User: The target is a GreA/GreB family elongation factor from Chthoniobacter: MSKAFTRESDDSGEEAALSRASTLPSGARNRMTVDGAERLQKELAVLADQKAQLEETGEGEISRDELRRVTSRMQALSQRLADAEVIAISESRGDEVRFGMFVTIRDAGGVEDEYRIVGVDEVDLEAGWISWLSPLAQAIVGRKIGDVVQFQAPAGEKKLHIVAVRPPS

The starting design is a 78-residue minibinder: DSEEEIRKLRALLQFLFPGGISEEEVERALERYRRRRRRRRISRRFRRAVRKMARLVGIDVDDDDAINVTYDIYASLR

Modelled complex:
Amino acid sequence: MSKAFTRESDDSGEEAALSRASTLPSGARNRMTVDGAERLQKELAVLADQKAQLEETGEGEISRDELRRVTSRMQALSQRLADAEVIAISESRGDEVRFGMFVTIRDAGGVEDEYRIVGVDEVDLEAGWISWLSPLAQAIVGRKIGDVVQFQAPAGEKKLHIVAVRPPS
Amino acid sequence: DSEEEIRKLRALLQFLFPGGISEEEVERALERYRRRRRRRRISRRFRRAVRKMARLVGIDVDDDDAINVTYDIYASLR
Repeated sequence: MSKAFTRESDDSGEEAALSRASTLPSGARNRMTVDGAERLQKELAVLADQKAQLEETGEGEISRDELRRVTSRMQALSQRLADAEVIAISESRGDEVRFGMFVTIRDAGGVEDEYRIVGVDEVDLEAGWISWLSPLAQAIVGRKIGDVVQFQAPAGEKKLHIVAVRPPS
Repeated sequence: DSEEEIRKLRALLQFLFPGGISEEEVERALERYRRRRRRRRISRRFRRAVRKMARLVGIDVDDDDAINVTYDIYASLR
């Protein structure tokens, strides 16, 4: 089964807005890292250049469709950035787990992995960047290097050791 | 496809995507996955990431179904 290919046979374009709305609970703060906000601003700048170029040179239905798409994307990103609470990391608490920090955790089996606590728009499972709203993040925020944290996972209680904490470079 | 596997998948998804993933969304993702004629090729890096997260919650996710559904939901957040 894992060798079967699924490439572009799915039409997933119409689900983007739904998925984002489904990951931020009503009333929740939309926290964002400084580098996350910088990435959004950069994307907005690229889109603004694309929009200007389409407006100056583009004609016809394909160009109008692309202009609509770029404009809609820009509106969505602008709104997300406007709603964002950008959180900077203070150097004064370098041993405490806080939003935006990288955290090294050791499980009961001695396996160590690094995670980063980020906003919902910044989740990256391959990089180990988890939402600040996740059960793991909620269990470890405020803890310090050397702490042993117990949290109730769906499959049972887990014991985790906070091994290291570091800010983003 | 057992009831236990669905329960494990829901628990993993709630762990990965807190506050947003409804039972209805899980059901839709499962249905979409089951209807797919060709399986999506999922990178080793993504598989490793999902396994890493699942270990923290005590779930064994060497099942292609769980990884594929997780990827579908993850991709839709982008």

Where does it sit?

Advisor: It covers a largely nonpolar patch including the target's Tyr115, Leu125, Pro135, Leu136 and Phe151, bordered by acidic Asp113 and Glu126. All structures and binding outcomes here are predicted, not measured.

User: Binder Arg28, in helix 2, has no lasting target contact. Can you tell me whether Arg28→Glu improves or worsens predicted binding?

Advisor: Neither; it looks neutral. Glu28 also finds no partner, which probably explains why reversing the charge matters little.

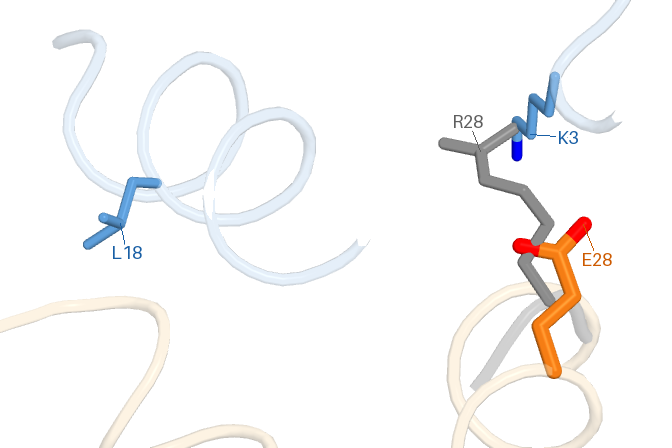
Arg28→Glu, with the old side chain gray, the new one orange, and target Lys3 and Leu18 blue. Only one of the repeated predictions is pictured each time, with dashes for its possible hydrogen bonds; the discussion ignores those that don't recur across predictions.

User: The binder's loop residues Arg36 and Arg40 lack steady partners, while Arg45 in helix 3 salt-bridges target Glu126. Suppose Arg36→Leu + Arg40→Glu + Arg45→Gln were present. Would the predicted binding be poorer?

Advisor: Yes, far poorer, with no reliable placement on the target. Losing positive charge near an acidic site may contribute, but no single change can be blamed.

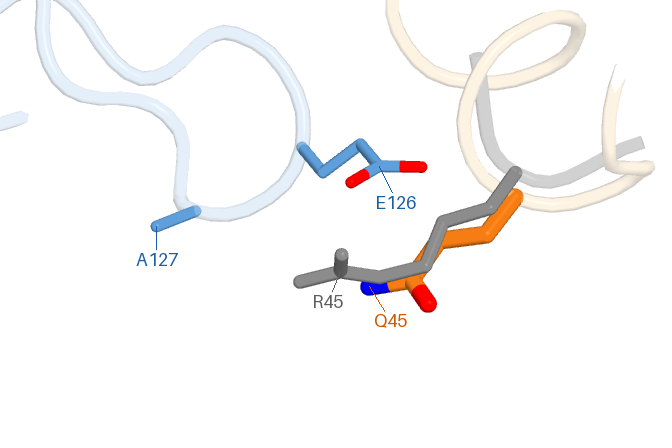
Arg45→Gln with target Glu126 and Ala127.

User: True or false: Arg28→Lys, at that unengaged helix 2 position, is predicted to bind less tightly than the working design.

Advisor: False; predicted binding is roughly equal. Lysine keeps the charge and likewise stays off the target.

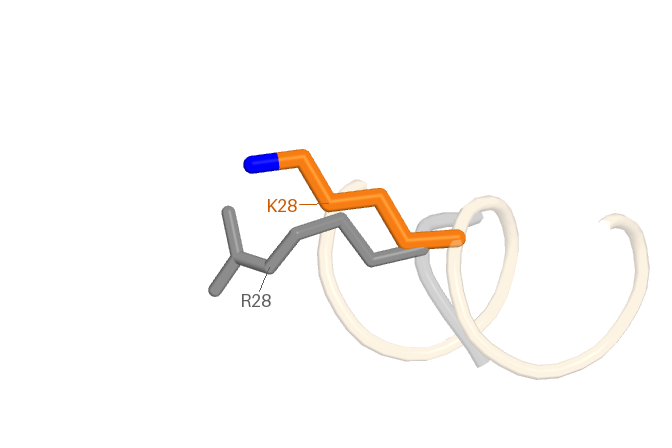
Arg28→Lys, with the old binder overlaid on the new pose.

User: Would Arg40→Pro, replacing a loop residue without steady contacts, disrupt modelled binding?

Advisor: No, it looks undisturbed. Pro40 gains no partner, and the loop apparently tolerates its rigidity.

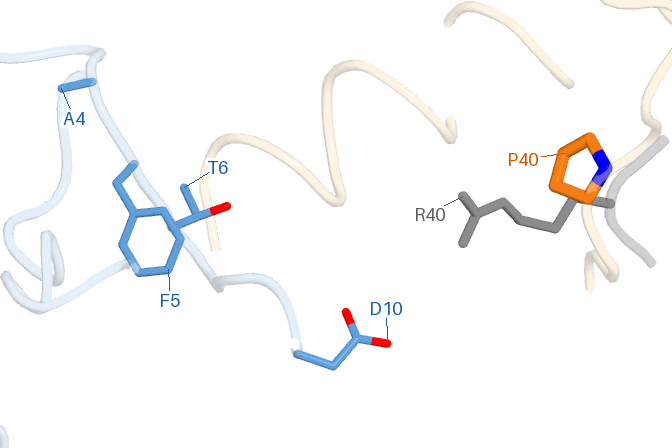
Arg40→Pro with target Ala4, Phe5, Thr6 and Asp10.

User: Binder loop residue Arg39 is unengaged; in helix 3, Arg45 pairs with target Glu126 and Leu56 rests on target Tyr115 and Leu136. Does Arg39→Ile + Arg45→Ser + Leu56→Val improve or worsen predicted binding?

Advisor: Neither. Ile39 stays free, Ser45 hydrogen-bonds to Glu126, and the shorter Val56 only grazes its neighbours. The binder shifts, and new hydrogen bonds, from its Gly19 backbone to target Thr23 and its Tyr74 to target Asp124, may compensate.

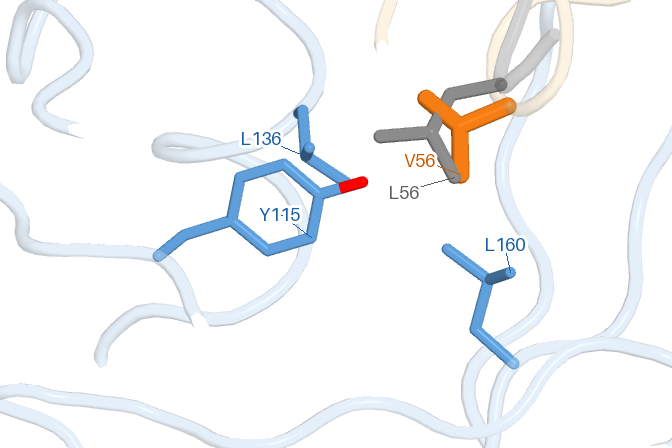
Leu56→Val with target Tyr115, Leu136 and Leu160.

User: Suppose Arg39→Met were present at that free loop position. Would you expect a poorer binder?

Advisor: Yes, a poorer one is predicted. Met39 has no steady contact either, and the pose shifts, adding those same Gly19 and Tyr74 hydrogen bonds. The contacts don't explain the decline.

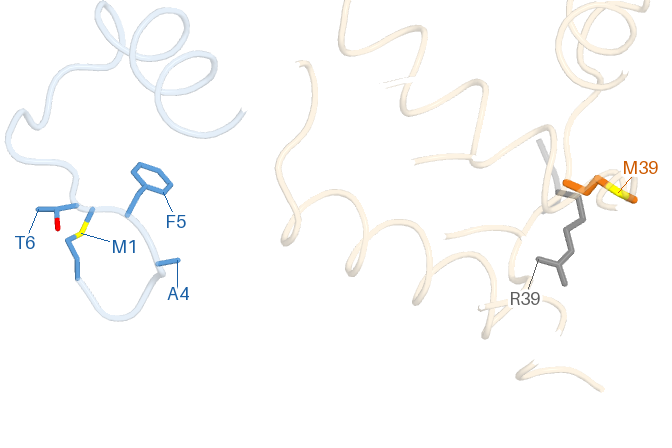
Arg39→Met with target Met1, Ala4, Phe5 and Thr6.

User: Binder Ala49 in helix 3 and Tyr74 in helix 4 lie against target Leu125, and terminal Arg78 brushes target Val123 and Asp124. Would Ala49→Val + Tyr74→Val + Arg78→Leu disrupt modelled binding?

Advisor: Yes, severely; no dependable pose emerges. Valine suits helices poorly, and removing the tyrosine ring may weaken packing around Leu125, though the effects can't be separated.

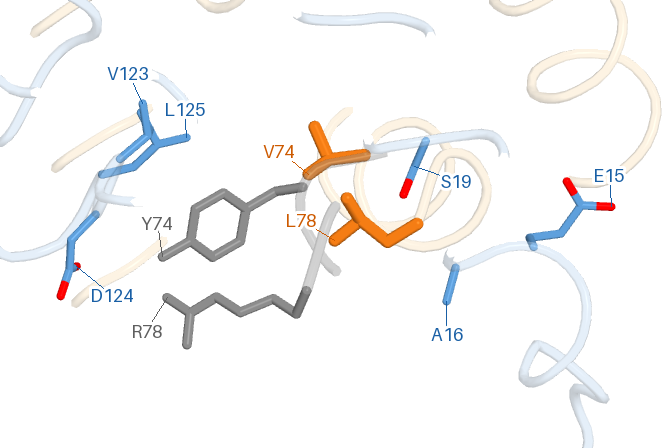
Arg78→Leu and Tyr74→Val overlaid on the earlier pose, with target Glu15, Ala16, Ser19, Val123, Asp124 and Leu125.

User: Binder Arg55, in helix 3, leans on target Val111. True or false: the Arg55→Met variant is predicted to bind less tightly.

Advisor: False; it comes out about equal. Met55 lets go of Val111 while binder Tyr74 picks up target Val123, so the old contact seems dispensable.

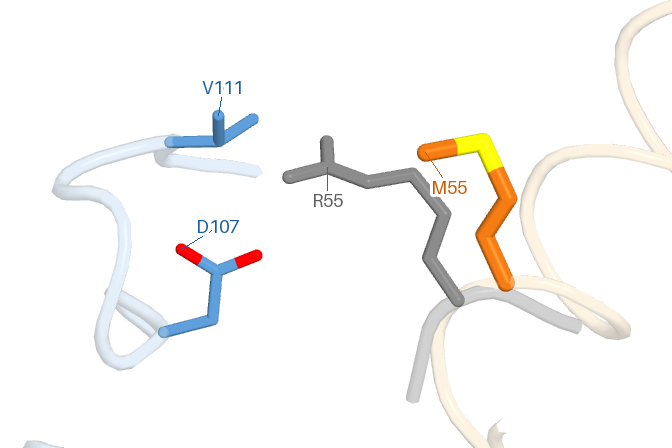
Arg55→Met with target Asp107 and Val111.

User: Binder Arg28 is free, Ala49 touches target Leu125, and Ser76 in helix 4 skims target Ser19. Would Arg28→Glu + Ala49→Phe + Ser76→Arg disrupt predicted binding?

Advisor: No, it greatly enhances it, and this becomes the working design. In a shifted pose, Phe49 nestles among target Tyr115, Leu125, Gly128 and Ile130, and binder Met53 reaches target Leu136. Glu28 and Arg76 have no steady partners. A ring covering nonpolar surface beyond alanine's reach is the likeliest reason, although Ala49→Phe isn't tested alone.

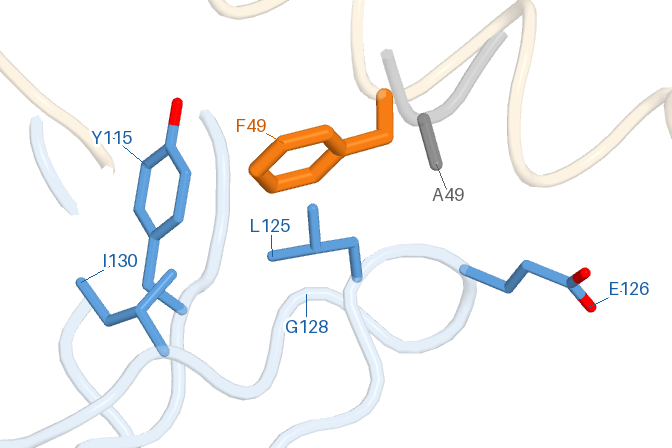
Ala49→Phe with target Tyr115, Leu125, Glu126, Gly128 and Ile130.

User: Binder Leu16, in helix 1, now grazes target Ile130, Ser134 and Pro135; Arg40 is free and Arg45 lies against target Glu126. Can you tell me whether Leu16→Trp + Arg40→Val + Arg45→Ile improves or worsens predicted binding?

Advisor: It worsens it greatly. Trp16 presses on target Tyr115, Ile130 and Leu136, Val40 brushes target Arg7, and Ile45 stays on Glu126. The binder moves, and its Met53 and Leu56 lose Leu136. The bulky indole may crowd a patch that helix 3 already covers.

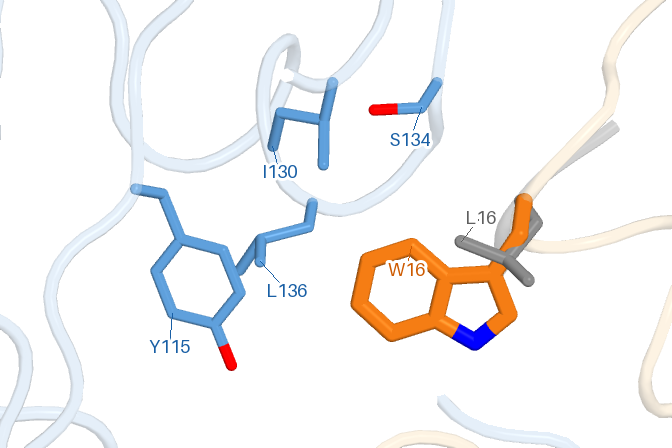
Leu16→Trp with target Tyr115, Ile130, Ser134 and Leu136.

User: Binder Tyr74 rests on target Leu125 and hydrogen-bonds to its backbone. Suppose Tyr74→His were present. Would you expect a poorer binder?

Advisor: No, a better one is predicted, and the change joins the working design. His74 sits against target Val123, Asp124 and Leu125, hydrogen-bonding to the Val123 and Leu125 backbones. Its compact ring, able to donate and accept hydrogen bonds, probably fits this stretch better. As the pose adjusts, binder Arg48 and Lys52 gain salt bridges to target Asp113 and Asp107, respectively.

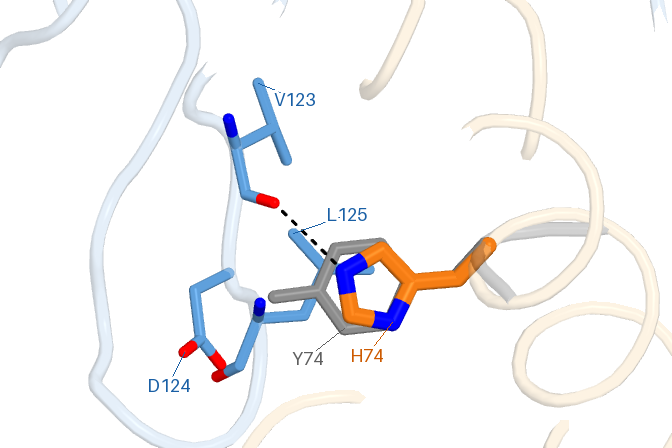
Tyr74→His with target Val123, Asp124 and Leu125, the old binder overlaid on the new pose.

User: Binder loop residue Phe17 touches target Val123 and Leu125, and Phe49 covers target Tyr115, Leu125 and Ile130. Binder Leu56 meets target Ala153 and Lys158, with a backbone hydrogen bond to Ala155. True or false: Phe17→Ile + Phe49→Lys + Leu56→Phe loosens predicted binding.

Advisor: True, it is modelled to bind less tightly. Ile17 loses contact, Lys49 salt-bridges target Asp113, and Phe56 settles around target Val111 and Tyr115 in a shifted pose. These gains apparently can't replace the lost aromatic packing on Leu125.

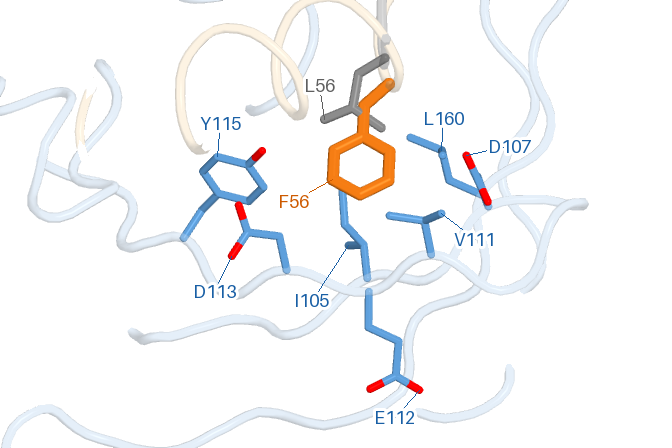
Leu56→Phe with target residues including Ile105, Val111, Tyr115 and Leu160, the old binder overlaid on the new pose.

User: Binder Phe15, in helix 1, contacts target Pro135, Phe151 and Pro154; Arg36 now pairs with target Asp11; and Leu77, in helix 4, touches target Leu18 and Thr23. Would Phe15→Tyr + Arg36→Tyr + Leu77→Glu disrupt modelled binding?

Advisor: Yes, badly. The pose shifts, Tyr15 keeps the prolines but loses Phe151, Tyr36 is unpartnered, and Glu77 salt-bridges target Arg20. Making nonpolar contacts more polar may be costly, as may losing the Asp11 pairing.

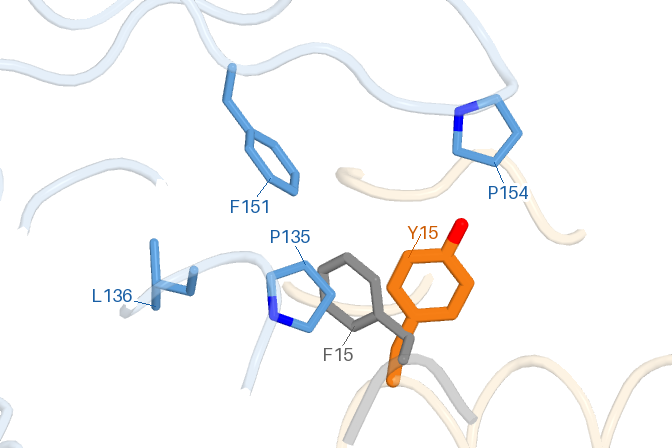
Phe15→Tyr with target Pro135, Leu136, Phe151 and Pro154.

User: In binder helix 3, Phe46 lies on target Leu125 and Glu126, Arg48 pairs with target Asp113, and Met53 touches target Tyr115. Does Phe46→Arg + Arg48→Glu + Met53→Leu improve or worsen predicted binding?

Advisor: It worsens it. Arg46 hardly reaches Glu126 and Glu48 has no partner, though Leu53 touches Tyr115 and Leu125. The binder shifts, pulling Phe15 off its former partners. Lost aromatic packing is a plausible cause.

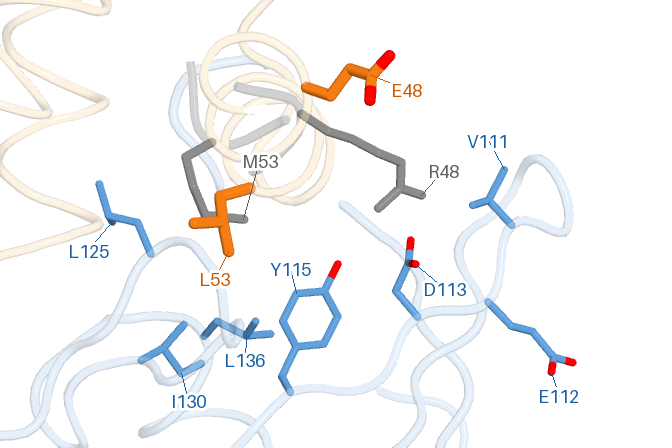
Met53→Leu and Arg48→Glu with target residues including Asp113, Tyr115 and Leu125.

User: Suppose Phe15→Asn replaced the ring lying against target Pro135, Phe151 and Pro154. Would predicted binding be poorer?

Advisor: Yes, poorer. Asn15 only skims those residues and target Ser134. A small polar amide probably can't match the broad nonpolar face that phenylalanine offers their rings.

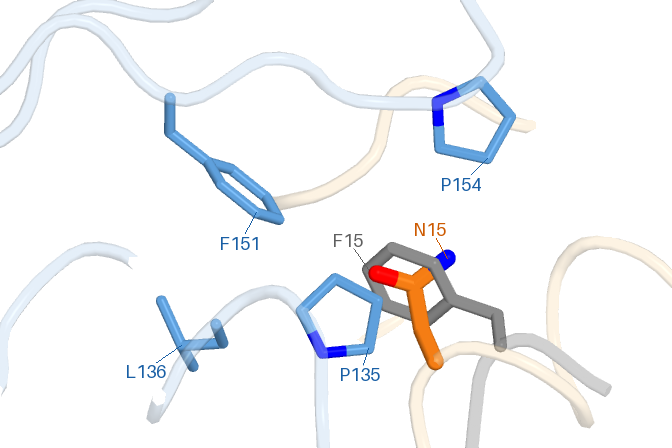
Phe15→Asn with target Pro135, Leu136, Phe151 and Pro154.

User: Binder Arg48 salt-bridges target Asp113. True or false: the Arg48→Val variant is predicted to bind less tightly than the working design.

Advisor: False; predicted binding is roughly equal. Val48 has no partner, and salt bridges from binder Lys52 to target Asp107 and binder Arg78 to target Asp124 also disappear. Such pairs may add little because water competes for the charges.

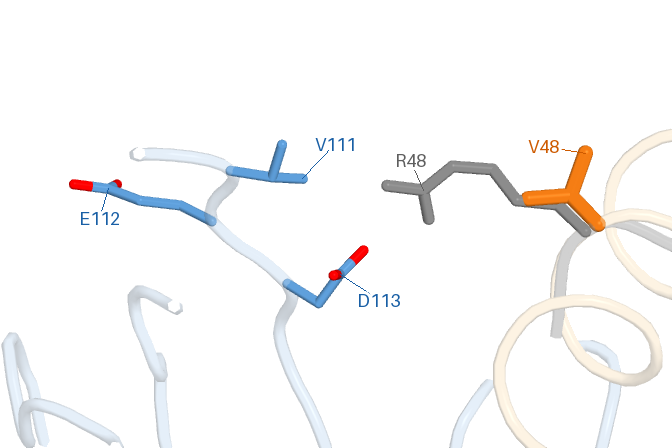
Arg48→Val with target Val111, Glu112 and Asp113.

User: Which design comes out best overall?

Advisor: The one carrying Arg28→Glu + Ala49→Phe + Tyr74→His + Ser76→Arg, with a confidently modelled interface and far better predicted binding than the start: DSEEEIRKLRALLQFLFPGGISEEEVEEALERYRRRRRRRRISRRFRRFVRKMARLVGIDVDDDDAINVTYDIHARLR

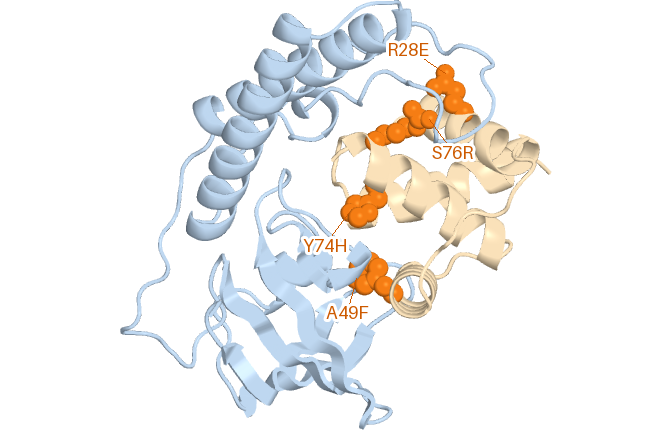
The final complex, with the target pale blue, the binder pale orange, and side chains differing from the start as orange spheres.

User: What does this target want from a binder?

Advisor: The predictions favor aromatic cover of its nonpolar surface: binder Phe49 on target Tyr115, Leu125 and Ile130, binder Phe17 and Phe46 also on Leu125, and binder Phe15 against target Pro135, Phe151 and Pro154. At binder position 74, they favor a compact ring that hydrogen-bonds to the target backbone. Single changes support Phe15 and His74; the rest is inferred from combinations.

Binder positions 28, 40, 48 and 55 tolerate the single changes tried, though Arg39→Met shows that a residue without contacts can still matter. The predictions argue against a small polar residue at 15 and, less certainly, against charges at 46 or 49, tryptophan at 16, or removing several arginines together.